# Shaping a minibinder for the VIT domain of ITIH5

A phenylalanine sits on an accessible β-strand in the VIT domain of inter-alpha-trypsin inhibitor heavy chain H5 (ITIH5) from the Sumatran orangutan, Pongo abelii. With a valine and an isoleucine farther along, it forms a hydrophobic stripe. Our 64-residue minibinder pairs its third strand with this target strand and lays its helix over the stripe.

Target sequence: VPRQVRLLQRLKTKPLMTEFSVKSTIISRYAFTTVSCRMLNRASEDQDVEFQMQIPAAAFITNFTMLIGEKVYQGEITEREKKSGDRVKEKRNKTTEENGEKGTEIFRASAVIPSKDKAAFFLSYEE

Starting binder: HREITYRYVFLLGGVRVIVIVTFRGRDEATVSGTASLRDQEMGRRILRLHRRFFLAALEILRRQ

The predicted pose of the binder on its target:
């Protein structure tokens, strides 16, 4: 299976997702959800990553936080231009799938994880 | 304070996923799913699994 070996060799240094967690709290008719994800860059070079998450279409995003190494980044729910010292990009896309009738949207944010460093992503939303 | 907790363990592709559902009183619940992963595809599966328990919990609370 030559193609699979070649692909695996190309992916061997990509960031490792070390933890994924989803917690929802329902109180009466409100639900509050936080999705968290931890990643480790095992490579000897900085790596670009994209945090991507499907959320309910009617959800309202209330917070997005990134921890890159020891630095904390609080995201604003808007599109942002890239800056050298600001490695947070936020975009919100809407996706509707006809098959299965899923009312979801995709939240995306980009970041650079320094060599041998960790990242954590926290996305909170209400519905 | 009445609180009931249900714990479920799933093996998804060799990964242990723990789902916990807690009900408090008549109108509050929490639903969580957690695992150690290697890739985003398993994250999507956990999110879908959590969503099923979330919707079930919401329906239970609605009937009360």
């Amino acid at each position: 299976v030559p193609r699979q070996v070649r692909l695996l060799q190309r992916l061997k240094t990509k960031p490792l997702m070390t933890e994924f967690s989803v917690k929802s709290t329902i109180i009466s008719r409100y639900a509050f959800t936080t999705v968290s994800c931890r990643m480790l860059n095992r490579a000897s070079e900085d790596q670009d990553v994209e945090f991507q998450m499907q959320i309910p279409a009617a959800a309202f995003i209330t917070n997005f936080t990134m921890l890159i190494g020891e630095k904390v980044y609080q995201g604003e729910i808007t599109e942002r231009e890239k800056k050298s010292g600001d490695r947070v990009k936020e975009k919100r896309n809407k996706t509707t799938e006809e098959n299965g009738e899923k009312g979801t949207e995709i939240f995306r944010a980009s970041a650079v994880i320094p060599s041998k460093d960790k990242a954590a992503f926290f996305l909170s939303y209400e519905e | 304070h009445r609180e009931i907790t249900y714990r479920y363990v799933f093996l998804l592709g060799g990964v242990r996923v723990i789902v916990i559902v807690t009900f408090r009183g008549r109108d509050e619940a929490t639903v969580s799913g957690t695992a150690s992963l290697r890739d985003q595809e398993m994250g999507r599966r956990i999110l879908r699994l959590h969503r099923r328990f979330f919707l079930a919990a919401l329906e239970i609370l609605r009937r009360q």

All structures and effects here come from comparing computer predictions of the interface, and none is measured. Each candidate adds substitutions to the parent sequence, the best binder so far. Target residues are labeled as such, and all others belong to the binder.

## 1. V31Y, A35Y, I46V

On the pairing strand, Val31 and Ala35 make backbone hydrogen bonds to target Ser24 and Phe20. Ile46 meets that phenylalanine from the helix. Predicted affinity decreases sharply. Both tyrosines keep the pairing and add contacts, but Arg38 loses its backbone bond to target Met17, suggesting that the rings push the binder out of position.

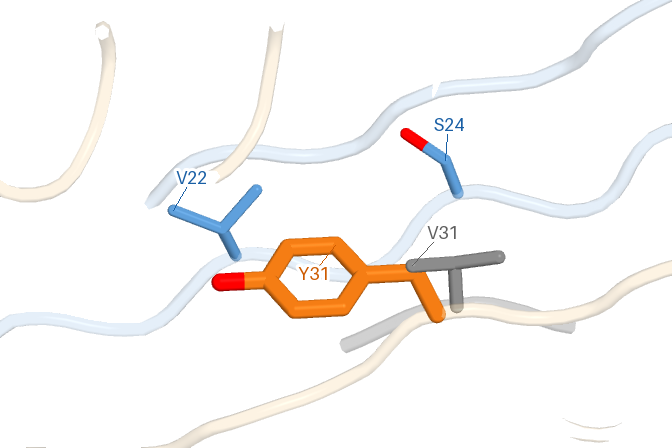
V31Y near target Val22 and Ser24, with the old side chain gray, the new one orange and target residues blue. These views use one predicted model apiece and draw its polar contacts as dashes; only those that persist from model to model count as bonds in the text.

## 2. V31L, Q40Y, F54W

Val31 pairs with target Ser24, while loop residue Gln40 reaches target Met17 and Glu50. On the helix, Phe54 nestles among target Ser24, Ile26, Ala31 and Glu127. The set is computed to be strongly unfavorable. Tyr40 moves to target Gln52, and Trp54 leaves target Ser24. Leu31 and Trp54 both touch target Ile26, where they may crowd each other.

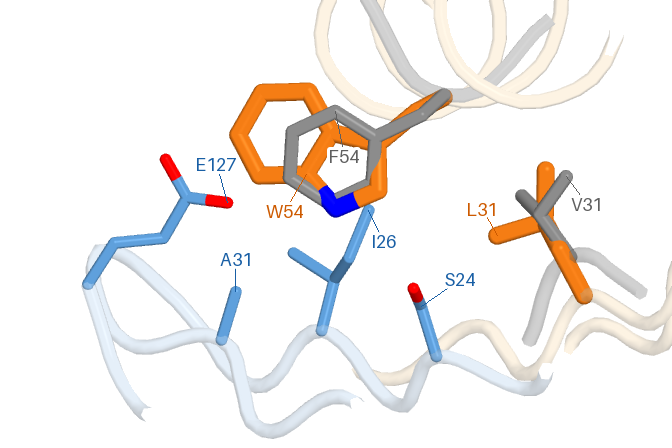
F54W and V31L beside target Ser24, Ile26, Ala31 and Glu127.

## 3. S32W, G43Y, R51Y

Strand residue Ser32 lies against target Lys23. In the helix, Gly43 grazes target Phe20 and Arg51 forms a salt bridge with target Glu127. This candidate is predicted to be harmful. Trp32 bonds to target Ser21, and Tyr43 spreads over target Met17, Phe20, Gln52 and Met53, but losing the salt bridge may outweigh those gains.

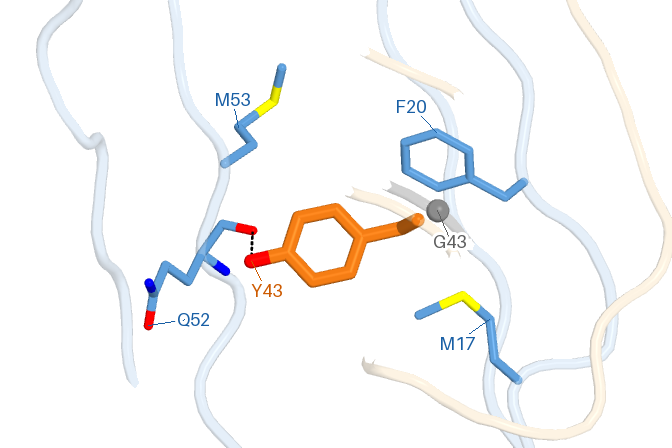
G43Y with target Met17, Phe20, Gln52 and Met53.

## 4. T34Y, A35Y, F54Y

Thr34 hydrogen-bonds to target Ser21, Ala35 pairs with target Phe20, and Phe54 covers the patch around target Ile26. Predicted affinity decreases. Tyr34 switches to target Glu19, and Tyr54 adds a bond to target Glu127. As in the earlier A35Y candidate, Arg38 loses its backbone bond, so bulk on the strand may disturb the following loop.

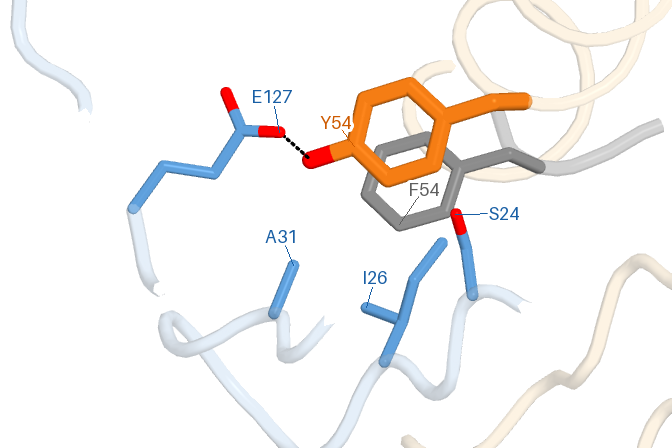
F54Y among target Ser24, Ile26, Ala31 and Glu127.

## 5. G33A, R38G, D39S

Gly33 pairs with target Val22. In the loop, Arg38 leans on target Leu16 and bonds to target Met17, which Asp39 only brushes. The combination is computed to be favorable and becomes the parent sequence. Both backbone bonds survive, and Leu37 shifts onto target Leu16. Alanine may steady the strand while glycine relaxes the loop, though neither effect is isolated.

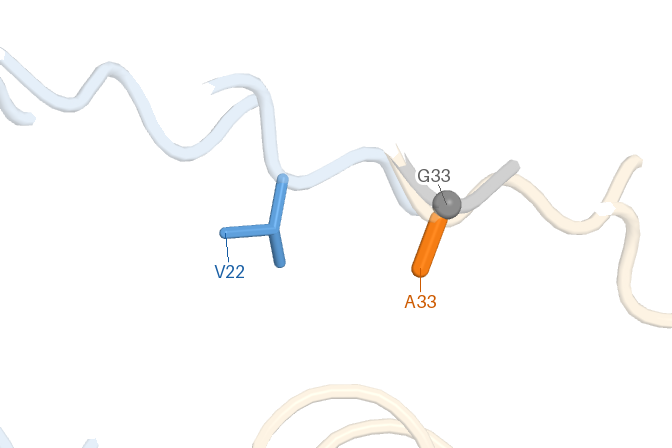
G33A opposite target Val22.

## 6. V31Y, G43I, R44M

Val31 pairs with target Ser24, Gly43 skims target Met17 and Phe20, and helix residue Arg44 has no stable partner. The result is a large decrease in predicted affinity. Ile43 settles against both target residues, but Leu47 slips off target Val22. Every candidate enlarging Val31 has fared badly, which hints at limited room there.

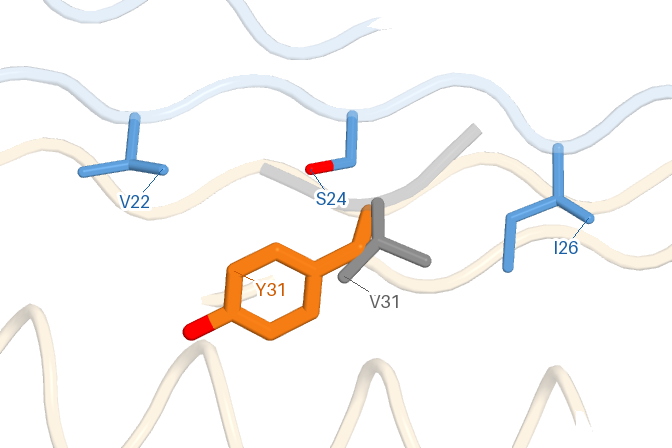
V31Y alongside target Val22, Ser24 and Ile26.

## 7. S36H, S39V, L58W

In the loop, Ser36 lightly contacts target Thr18 and Glu19, and Ser39 grazes target Met17. Late in the helix, Leu58 rests on target Ile26. These substitutions are predicted to be slightly helpful and are carried forward. His36 lies against target Glu19, while Trp58 extends to target Arg29, Tyr30 and Ala31. Broader coverage at either end could explain the gain.

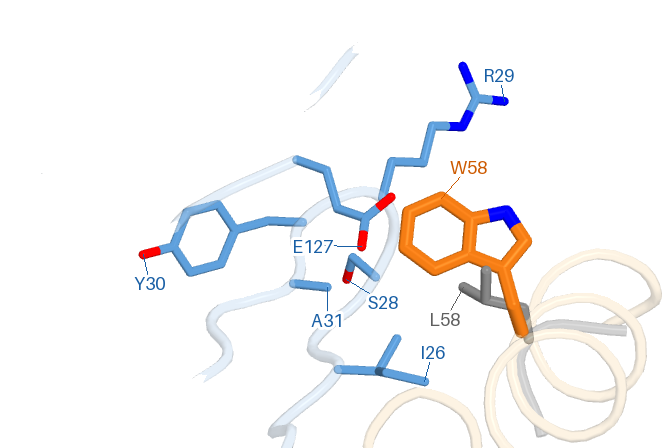
L58W with target Ile26, Arg29, Tyr30 and Ala31.

## 8. E28T, L37P, L47Y

Strand residue Glu28 touches target Ile27, and Leu37 touches target Leu16. From mid-helix, Leu47 meets target Phe20, Val22 and Met53. Predicted affinity increases slightly, giving a new parent sequence. Tyr47 contacts target Val22, Val35 and Met53 and hydrogen-bonds to target Tyr125, plausibly suiting a greasy pocket with a polar rim. Pro37 fits against target Met17, Glu19 and Phe20 and may stiffen the loop.

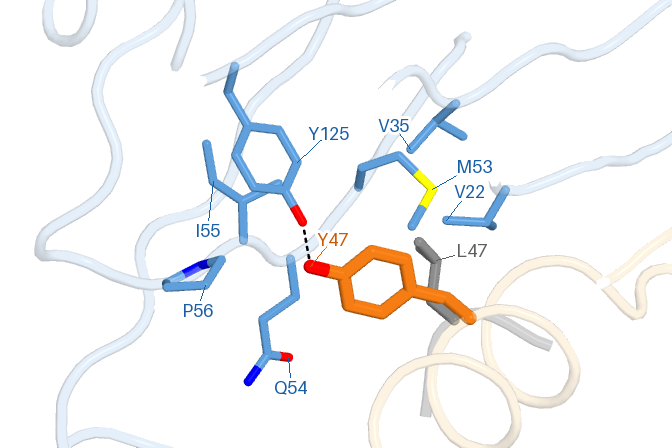
L47Y amid target Val22, Val35, Met53 and Tyr125.

## 9. T28L, Y47M, W58I

Thr28 hardly reaches target Ile27, Tyr47 bonds to target Tyr125, and Trp58 covers target Ile26 and the turn beyond it. The changes are predicted to be harmless, but without a gain the parent sequence stays. Met47 gives up the hydrogen bond and picks up target Phe20, Leu28 meets target Ile27, and Ile58 keeps only target Ile26. New nonpolar contacts may balance the losses.

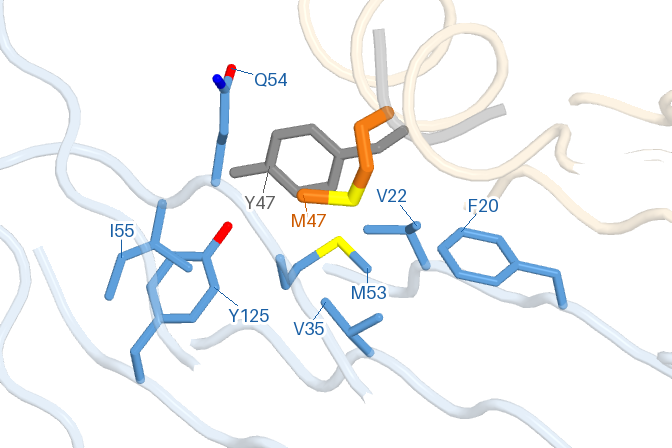
Y47M with target Phe20, Val22, Val35, Met53 and Tyr125.

## 10. R44W, Y47L, R51K

Arg44 has no lasting target contact, whereas Tyr47 and Arg51 make polar links to target Tyr125 and Glu127. This candidate is computed to be slightly unfavorable. Both links vanish, and Trp44 finds no partner. Lys51 keeps the positive charge but sits near target Lys102, where it may be repelled.

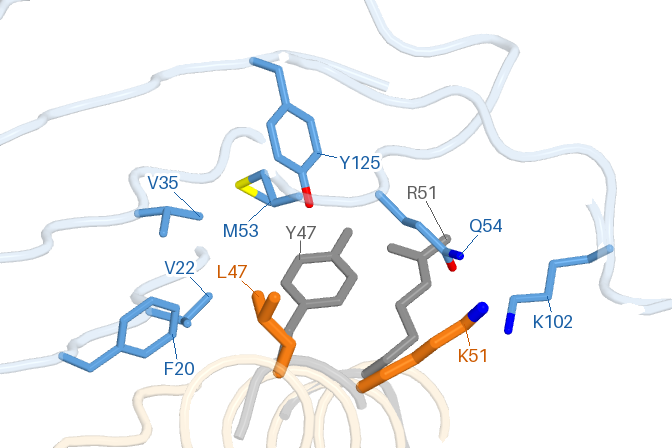
Y47L and R51K with target Val22, Met53, Lys102 and Tyr125.

## 11. D27L, A29L, I46W

Asp27 and Ala29 hold one end of the strand pairing through backbone bonds to target Ser28 and Ile26. Ile46 rests against target Phe20. Predicted affinity decreases steeply. The binder can no longer be placed reliably on the target, so contacts cannot tell us which substitution is responsible.

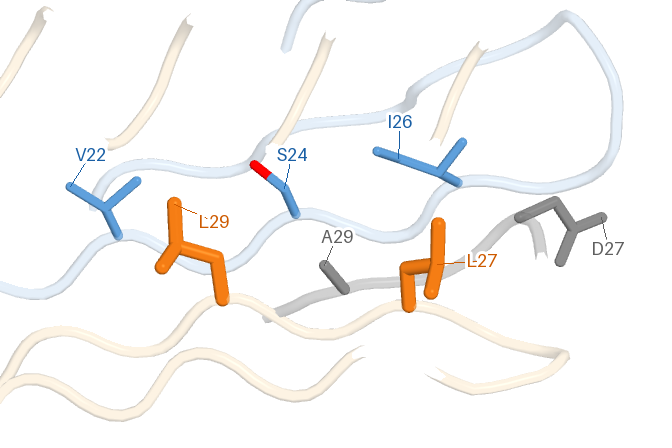
D27L and A29L with target Val22, Ser24 and Ile26, the old binder overlaid on the new pose.

## 12. H36R, G43A, W58A

His36 touches target Thr18 and Glu19, Gly43 brushes target Phe20, and Trp58 spans target Ile26, Arg29, Tyr30 and Ala31. Predicted affinity is essentially unchanged, and the parent sequence stands. Arg36 forms a salt bridge with target Glu19 and Ala43 meets target Phe20, while Ala58 nearly loses contact. Either the gains compensate, or the tryptophan matters less than its size suggests.

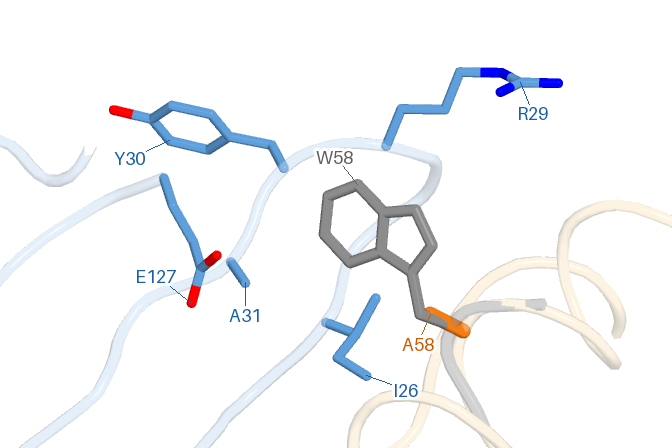
W58A facing target Ile26, Arg29, Tyr30 and Ala31.

## 13. Y47W, R51N, R62W

Tyr47 bonds to target Tyr125 and Arg51 to target Glu127, while Arg62, near the helix end, has no regular partner. Together the substitutions are predicted to be harmful. Trp47 preserves the hydrogen bond and Trp62 reaches target Arg29. Short, neutral Asn51 holds nothing on the target, making the missing salt bridge a likely cause.

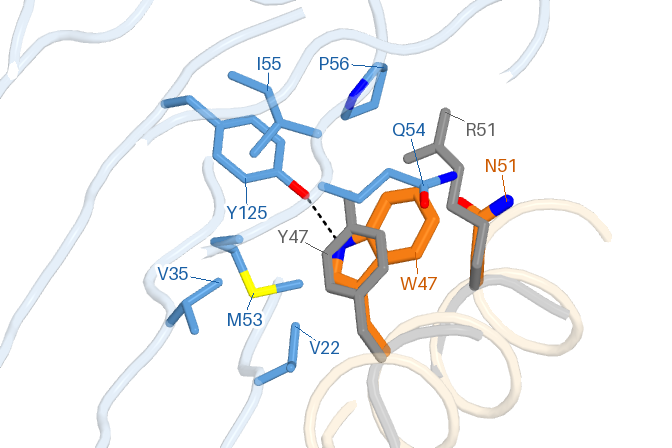
Y47W and R51N near target Val22, Met53, Ile55, Pro56 and Tyr125.

## 14. G38W, R44T, H50M

Gly38 makes a backbone bond to target Met17, and Arg44 remains unengaged. On the helix, His50 touches target Val22 and hydrogen-bonds to target Ser24. The trio is computed to be unfavorable. Met50 stays in place without that hydrogen bond. Trp38 gains target Leu16, but Val39 loses its backbone bond to target Lys14. Either polar loss could contribute.

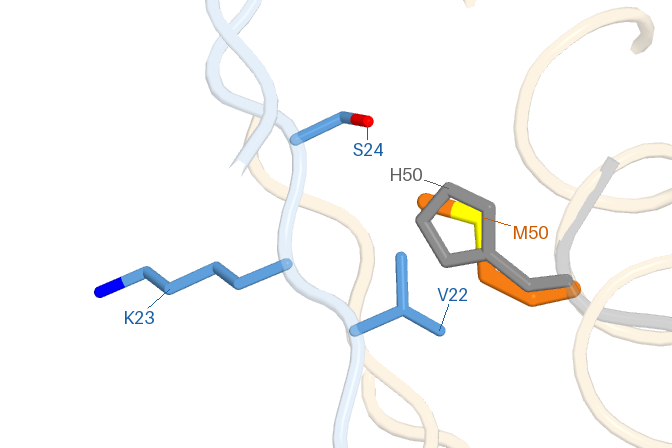
H50M beside target Val22, Lys23 and Ser24.

## 15. T30S, G43V, W58V

Strand residue Thr30 lies against target Thr25, Gly43 skims target Phe20, and Trp58 covers the region around target Ile26. These changes are predicted to be harmless and are not kept. Ser30 and Val58 shed contacts, while Val43 reaches target Met17 and Phe20. Filling space early in the helix may offset trimming elsewhere.

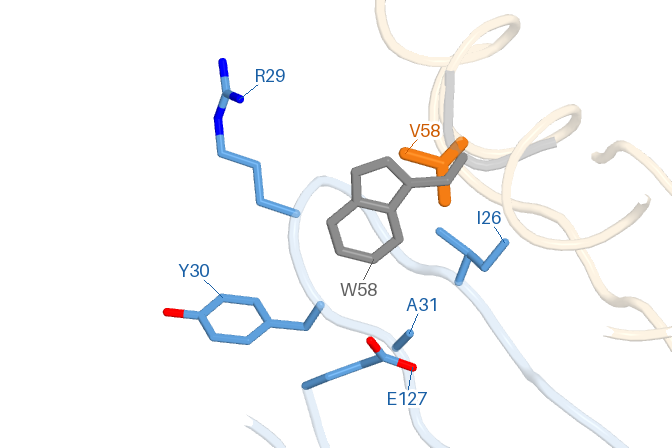
W58V with target Ile26, Arg29, Tyr30 and Ala31.

## 16. P37Q, Y47M, F54H

Pro37 sits against target Met17, Glu19 and Phe20. Tyr47 occupies the pocket by target Met53, and Phe54 the patch by target Ile26. The computed effect is neutral, leaving the parent sequence in place. Gln37 makes little contact, but Met47 again fills the pocket and His54 hydrogen-bonds to target Ser24, which may make up for its smaller ring.

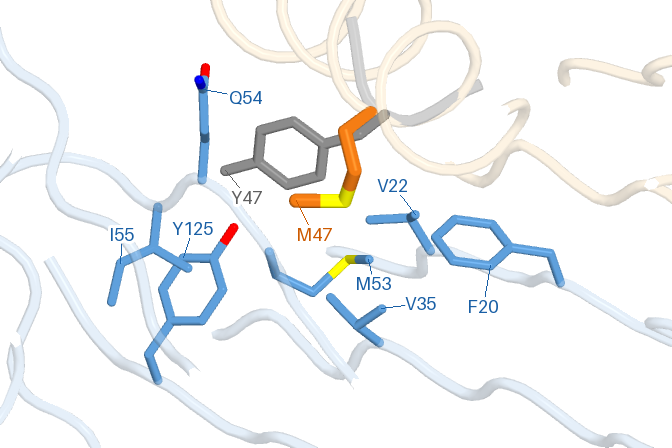
Y47M among target Phe20, Val22, Val35 and Met53.

## 17. A29L, H36Y, W58M

Ala29 pairs with target Ile26, which Trp58 also covers, and His36 touches target Thr18 and Glu19. This set is predicted to be very harmful. Leu29 and Met58 both contact target Ile26, and Tyr36 bonds to target Glu19 as Pro37 loses it. The contacts do not clearly explain so large a drop. Crowding by Leu29 is one possibility, since candidate 11 shares it.

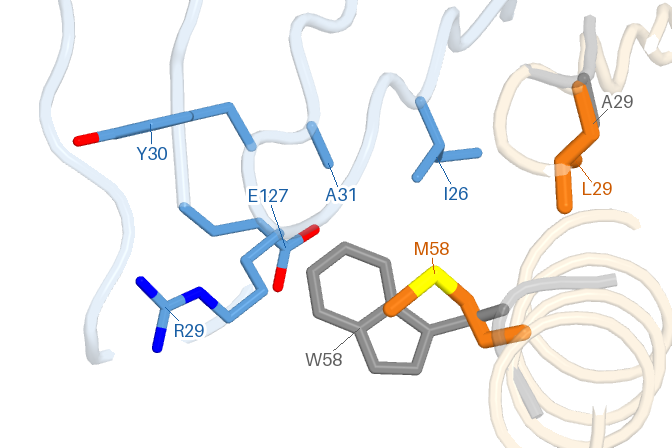
W58M and A29L near target Ile26, Arg29, Tyr30 and Ala31.

## What this target wants from a binder

Candidate 8 is the best overall, with a confidently modelled interface and predicted affinity far above that of the starting binder. It carries E28T, G33A, S36H, L37P, R38G, D39V, L47Y and L58W.

Final sequence: HREITYRYVFLLGGVRVIVIVTFRGRDTATVSATAHPGVQEMGRRIYRLHRRFFLAAWEILRRQ

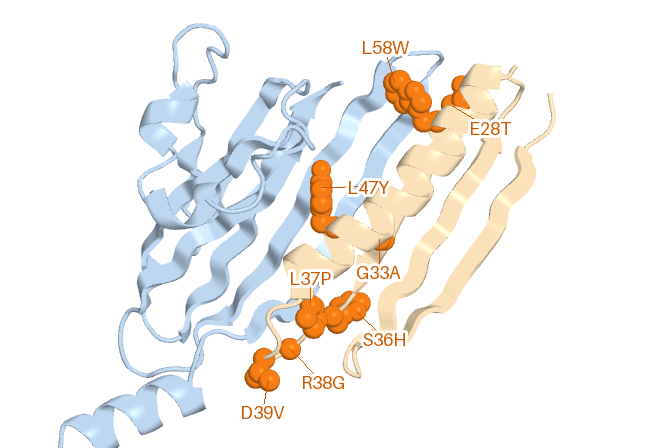
The final complex, with the target pale blue, the binder pale orange and side chains that differ from the start as orange spheres.

Because substitutions always come in groups, preferences at single positions are inferences. The predictions favor a strand whose positions 29, 31, 33 and 35 pair with target Ile26, Ser24, Val22 and Phe20 and carry compact side chains: alanine, valine, alanine and alanine. In the next loop, they favor a sequence with Gly38 that keeps the backbone bond to target Met17.

On the helix, they favor Ile46 against target Phe20, tyrosine or methionine at 47 by target Met53, and phenylalanine or histidine at 54 over target Ile26. The favored polar partners are His50 for target Ser24 and Arg51 for target Glu127. Position 43 accepts glycine, alanine or valine, and position 58 tolerates residues as different as alanine and tryptophan.

The predictions argue against enlarging positions 29, 31 or 35 and against replacing Arg51. Every candidate that does so ranks below its parent sequence, even when it adds contacts elsewhere.